The target was a histidine kinase, with this sequence: MARVLIVDDEFGIAELLDAVLSDDGHAVATAANGRQGLARVAADPPDLIFLDFMMPVMDGPAMLAALAGDPGTRGIPVVLMSSMPEETVRERAGGHAAFLRKPFRLKQVRDLVAALAPRDE

The starting design was a 71-residue minibinder: MSLLEEFERYLRENPSPETIEFEREYNKIKSPRNRSLMMKIVLRIFGKGGMNKEILKWLISILREMREEEQ

The two are predicted to dock like this:
Amino acid sequence: MARVLIVDDEFGIAELLDAVLSDDGHAVATAANGRQGLARVAADPPDLIFLDFMMPVMDGPAMLAALAGDPGTRGIPVVLMSSMPEETVRERAGGHAAFLRKPFRLKQVRDLVAALAPRDE
Amino acid sequence: MSLLEEFERYLRENPSPETIEFEREYNKIKSPRNRSLMMKIVLRIFGKGGMNKEILKWLISILREMREEEQ
Repeated sequence: MARVLIVDDEFGIAELLDAVLSDDGHAVATAANGRQGLARVAADPPDLIFLDFMMPVMDGPAMLAALAGDPGTRGIPVVLMSSMPEETVRERAGGHAAFLRKPFRLKQVRDLVAALAPRDE
Repeated sequence: MSLLEEFERYLRENPSPETIEFEREYNKIKSPRNRSLMMKIVLRIFGKGGMNKEILKWLISILREMREEEQ
């Protein structure tokens, strides 16, 4: 069991990830933008973050930079999500643990959680 | 009317290549766990008004992924 935060403003994506990871027995929280995401991290630090690249209010790169700037949060692995190619994303973002291109397969999501979330045995 | 009954009505009242293909692929899933998971996904999305052509296409691809894993 891992604590996973999903930060994505797009209907469908957050709901799908929530359903899948909750069904696998993980504790899931969601946020609709980077500002809300940072507030949730502060209130209840997750083990892993799935972070959308493009969002209103505070986008993915801005939230990633804020997490990296705080010693209390810079250790949390972040998976960046985007419909754009990774090379395009890397022009604006760095320091993420993995990249997940939309649309993605459930296996990709599950493999990332297994690889990046701490073991809870 | 339950949310499930509303979604079933949505499929009947909005025939499209995507809704027809979704229903066809869903009916091929044999795993009770996979069927339940897909319906949880659908109802969360549908209940918030987020069902559209692009989401249906993605759900169809997930159904195909589920079938591959069942083999």

All structures and changes in binding here were predicted by a model, not measured.

The first step, R33S+M38G, made the design less likely to bind, by the model. R33, on the binder's third helix, had formed salt bridges with the target's D23 and D24 and a hydrogen bond to the D23 backbone. Short, neutral serine kept none of these, and binder K40 also lost its bridge to D23. Position 38 had no lasting target contact, but glycine may have destabilized the helix, so either mutation could have contributed.

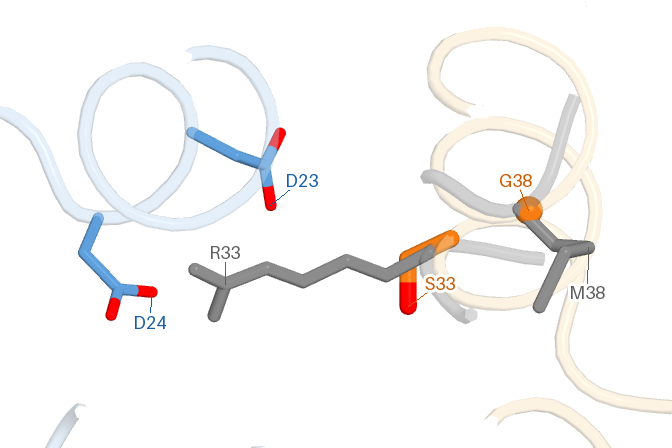
R33S+M38G, with old side chains in gray, new ones in orange, and target D23 and D24 in blue. Each close-up shows one of several predicted models, with close polar atoms joined by dashes; the description keeps to bonds found in a majority of the models.

Again from the starting design, L59Y ranked worse. On the binder's fourth helix, leucine had only grazed target L16, whereas tyrosine packed against it. That added contact did not explain the decline.

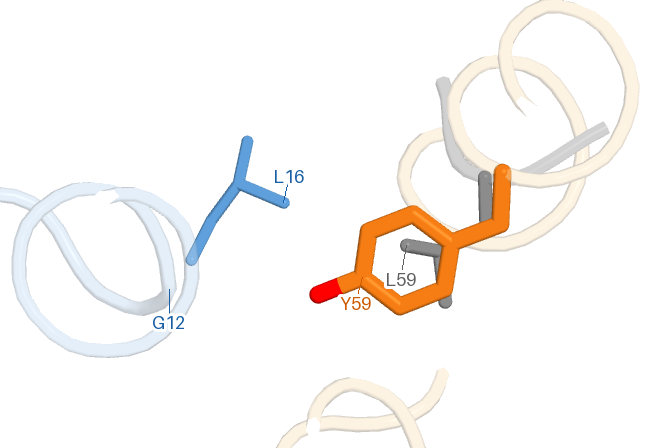
L59Y beside target G12 and L16.

L37M, on the third helix, was expected to reduce affinity. Leucine had rested against target V20 and D23, while methionine only brushed them and R110. Binder W58 also lost its packing on target P103. Branched leucine may have fitted this spot better than a flexible, linear chain.

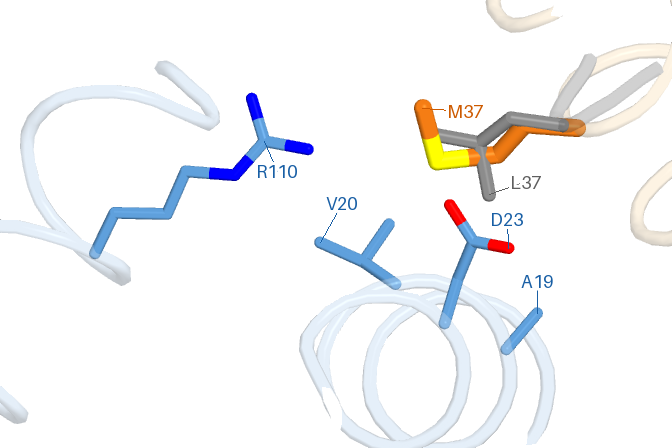
L37M with target A19, V20, D23 and R110.

With L37P+I41Y, the design ranked far worse. The original residues had covered target V20, D23 and L16, but the variant could not be placed reliably, so its contacts were unknown. Proline may have disrupted the third helix, or tyrosine may have crowded the interface.

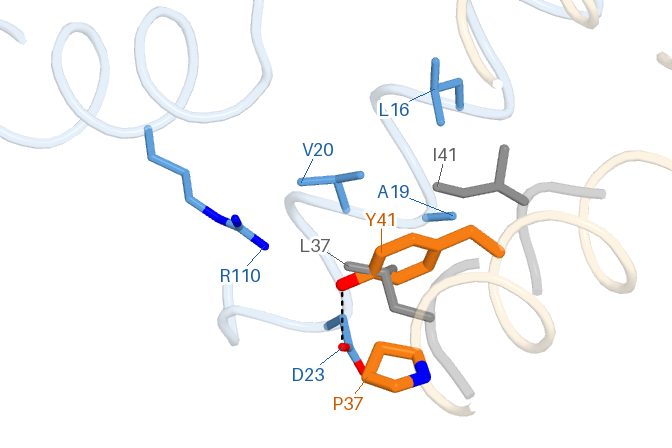
L37P+I41Y with target L16, A19, V20 and D23.

W58F, on the fourth helix, was expected to enhance affinity and became the running best. Tryptophan had packed against target I13, L16, P103 and F104 and donated a hydrogen bond to the F104 backbone. Phenylalanine gave up the bond but kept all that packing, suggesting that a smaller ring sat more comfortably in this hydrophobic patch.

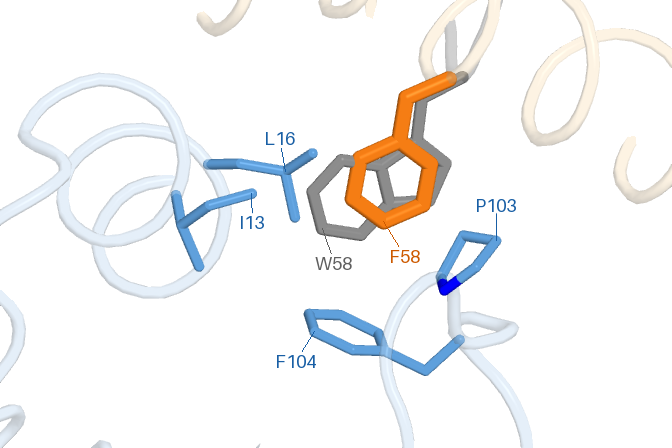
W58F among target I13, L16, P103 and F104.

R33K+F58H left predicted binding about the same and was not kept. Lysine only skimmed target D23, where arginine had bridged D23 and D24, though it also avoided arginine's closeness to the target's positive R110. Histidine lost target I13 but restored the hydrogen bond to the F104 backbone. Gains and losses may have cancelled.

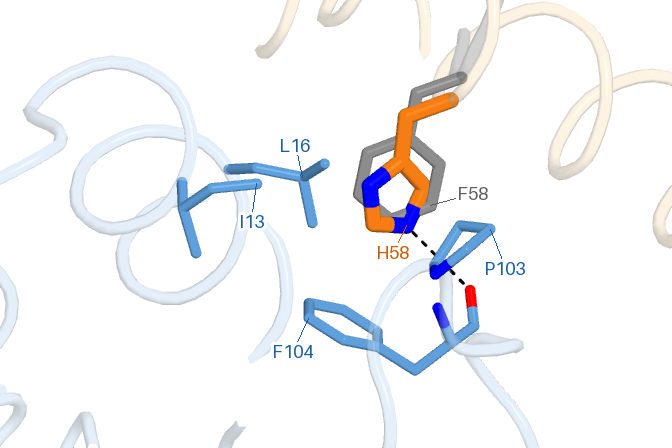
F58H among target I13, L16, P103 and F104.

The next step, I55A+F58I, was expected to give a far weaker binder. On the fourth helix, alanine lost a faint contact with target G12. Isoleucine at 58 no longer reached target P103 or F104 and scarcely met I13 and L16. Shrinking both side chains probably left the patch poorly covered, and a new salt bridge from binder E65 to target R105 did not compensate.

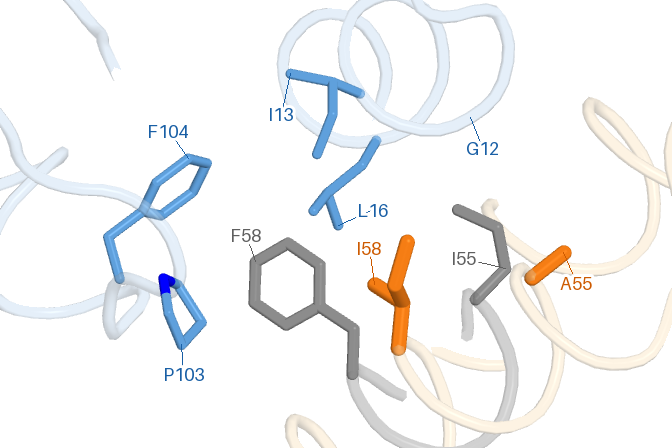
I55A+F58I with target G12, I13, L16, P103 and F104.

At the same positions, I55M+F58H ranked better and became the running best. Methionine lay against target G12 and I13, while histidine packed against P103 and F104 and bonded to the F104 backbone. Binder L37 lost contact with target V20. The mutations may have been complementary, with methionine covering I13 just as the residue at 58 let go of it.

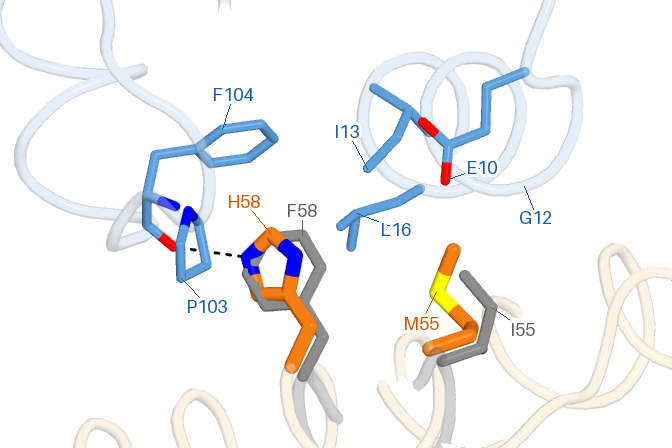
I55M+F58H with target G12, I13, L16, P103 and F104.

By the model, I45Q+G49Y made binding far less likely. On the third helix, glutamine exchanged isoleucine's packing against target G12 for a hydrogen bond to its backbone. Tyrosine, in the following loop, gained packing on target F11 and G12. However, binder R44 lost its hold on target E15, and binder K48 came off F11. The new contacts may have come at the expense of more useful ones.

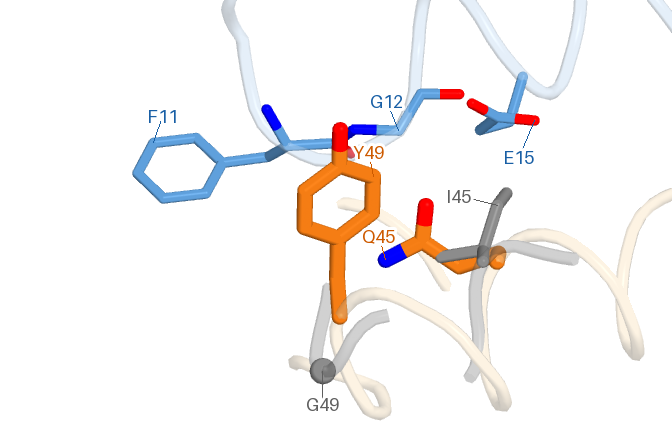
I45Q+G49Y near target F11, G12 and E15.

M55R+H58R was expected to reduce affinity sharply. The side chain at 55 left target G12 and I13 for F11, and the one at 58 left target P103 and F104 for a salt bridge with E10. Both arginines thus abandoned the hydrophobic patch, plausibly because burying a charge there was costly.

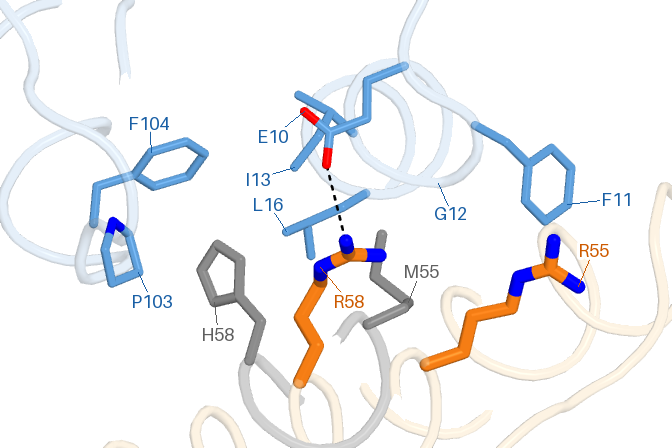
M55R+H58R with target E10, F11, G12, I13, P103 and F104.

K48R+G50A gave what was expected to be a stronger binder, and both mutations joined the running best. At the end of the third helix, arginine preserved lysine's packing on target F11 and E15 and its salt bridge to E15. In the loop, alanine settled against F11, which glycine had hardly reached. The added methyl group may have helped, as may arginine's broader charged group, but neither mutation was tested alone.

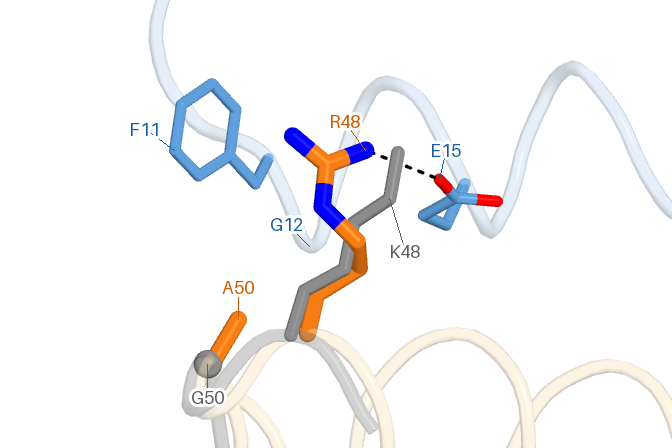
K48R+G50A near target F11, G12 and E15.

R48N+H58F ranked worse than this running best. Asparagine offered target E15 a hydrogen bond in place of a salt bridge and lost the packing on F11 and E15. Phenylalanine regained target I13 and L16 but could not bond to the F104 backbone. Since phenylalanine had served well earlier, position 48 was a plausible, though unproven, source of the decline.

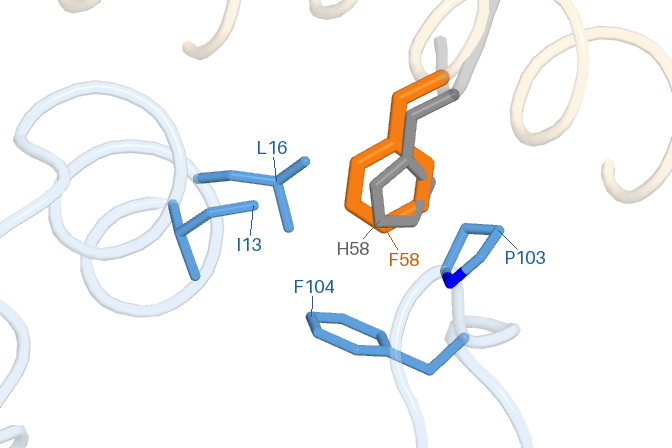
H58F among target I13, L16, P103 and F104.

With H58M+E68W, the model judged binding less likely. Methionine reached target I13, L16 and P103 but lost both the packing and the hydrogen bond at F104. Farther along the fourth helix, tryptophan removed glutamate's salt bridge to target R105 and found no stable partner. Extra hydrophobicity apparently did not repay the lost polar contacts.

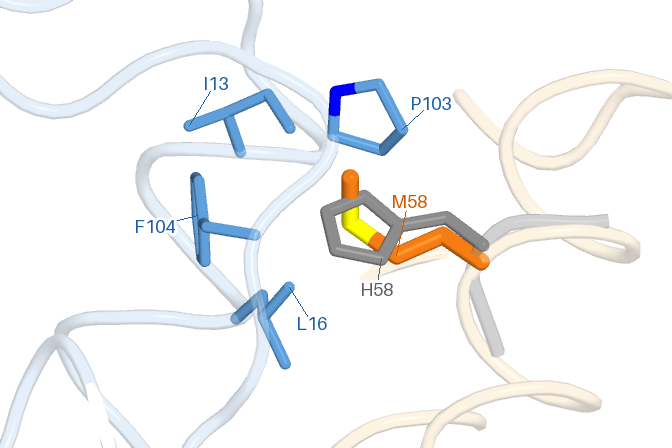
H58M among target I13, L16, P103 and F104.

R48W+A50R ranked far worse. Tryptophan still touched target E15 but could not pair with its charge, and it lost F11. Arginine at 50 kept the loop against target F11 without replacing the salt bridge, suggesting that a positive charge had to be properly placed to help.

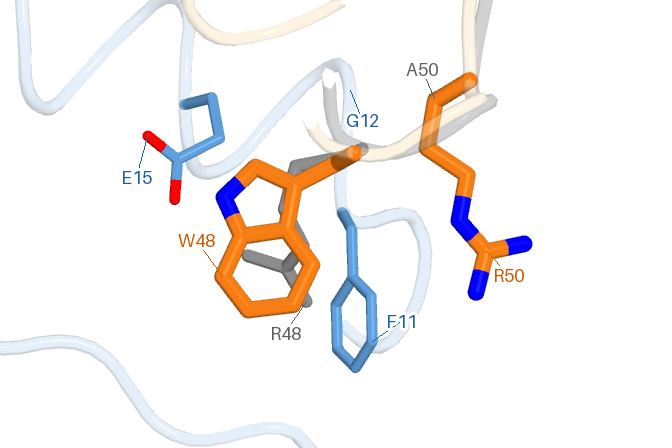
R48W+A50R near target F11, G12 and E15.

A far weaker binder was expected from I41T+H58R. Binder I41 had packed against target L16, and binder H58 against target P103 and F104. The model found no trustworthy arrangement for the variant, leaving no new contacts to inspect. Putting a small polar residue and a charged one against nonpolar surfaces was a possible cause.

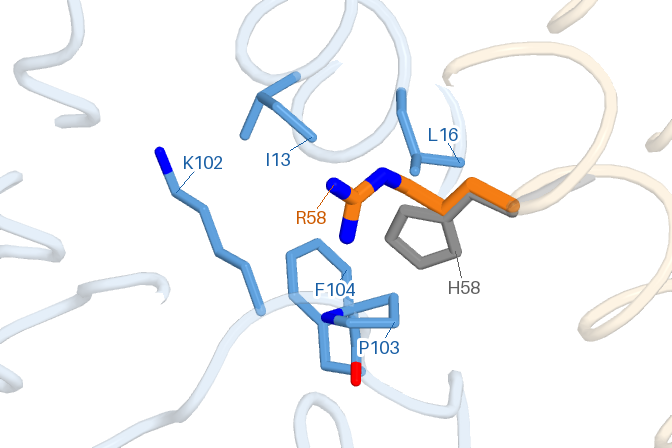
H58R, with the variant overlaid on the earlier design's pose, near target I13, L16, K102, P103 and F104.

R44K+M55W was expected to reduce affinity greatly. From the third helix, R44 had bridged both target E15 and D18 and packed against A19, whereas lysine held only E15. Tryptophan added contact with target L16, but binder I45 and R48 lost their packing on target G12 and E15, respectively. Lysine's narrower reach, tryptophan's bulk, or both may have been responsible.

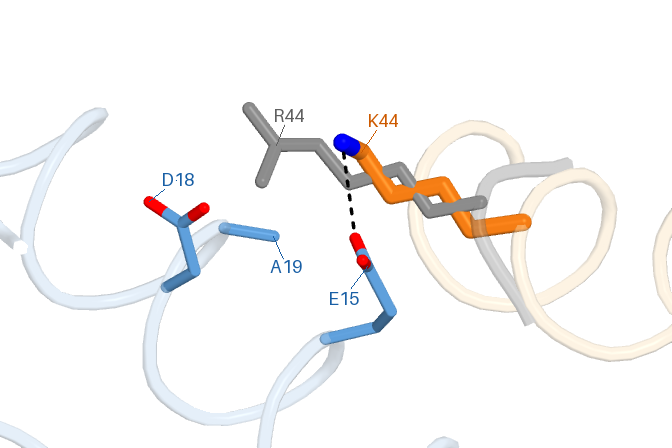
R44K beside target E15, D18 and A19.

R48E+H58Q made the design far less likely to bind, by the model. Glutamate put a negative charge beside target E15, replacing attraction with repulsion, and lost F11. Glutamine retained histidine's contacts with target P103 and F104, including the hydrogen bond, and added L16. The charge reversal therefore seemed the likelier cause.

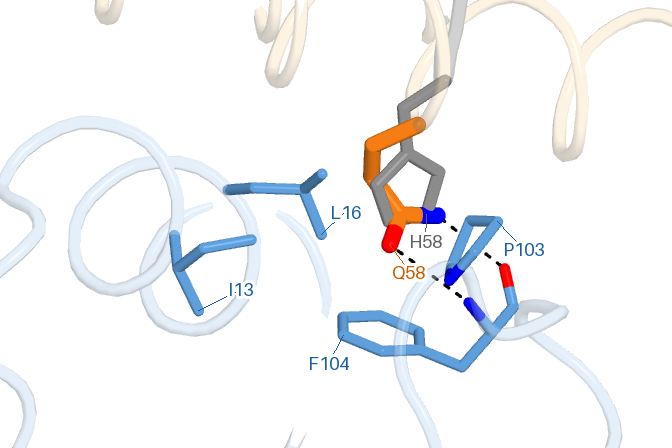
H58Q among target I13, L16, P103 and F104.

The best design overall carried K48R+G50A+I55M+W58H, ranked far better than the start, and had a confidently predicted interface: MSLLEEFERYLRENPSPETIEFEREYNKIKSPRNRSLMMKIVLRIFGRGAMNKEMLKHLISILREMREEEQ

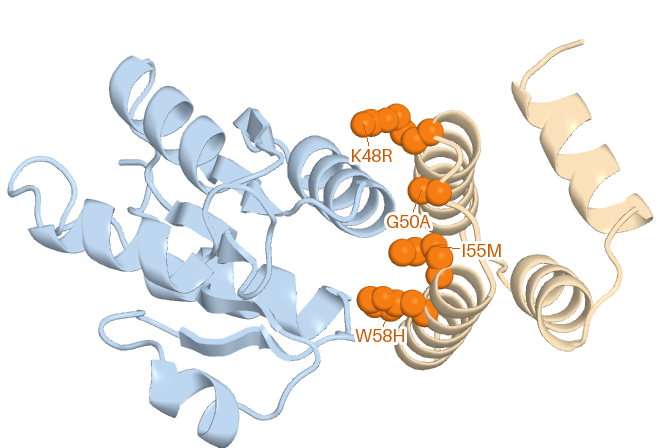
The final complex, with the target in pale blue, the binder in pale orange, and the side chains of K48R+G50A+I55M+W58H as orange spheres.

The predictions favored a binder whose third helix met the target's acidic residues with long, positive side chains: R33 and K40 at target D23, R44 at target E15 and D18, and R48 at target E15. Between them, the aliphatic L37, I41 and I45 supplied the binder's packing, and its small loop residue A50 rested on target F11.

On the fourth helix, they favored methionine at 55 over target G12 and I13, together with a compact ring at 58 against target P103 and F104, where histidine also bonded to the backbone. Binder E68 paired with target R105. Binder I62 and E65, never varied, packed against target L106, with E65 also bonding to the backbone there.

The predictions disfavored designs that removed or reversed the third helix's positive charges, put proline or glycine within that helix, brought arginine to 55 or 58, or shrank both of those residues, although much of this evidence came from paired mutations. Newly introduced tyrosine or tryptophan never accompanied an improvement, even when it touched more of the target.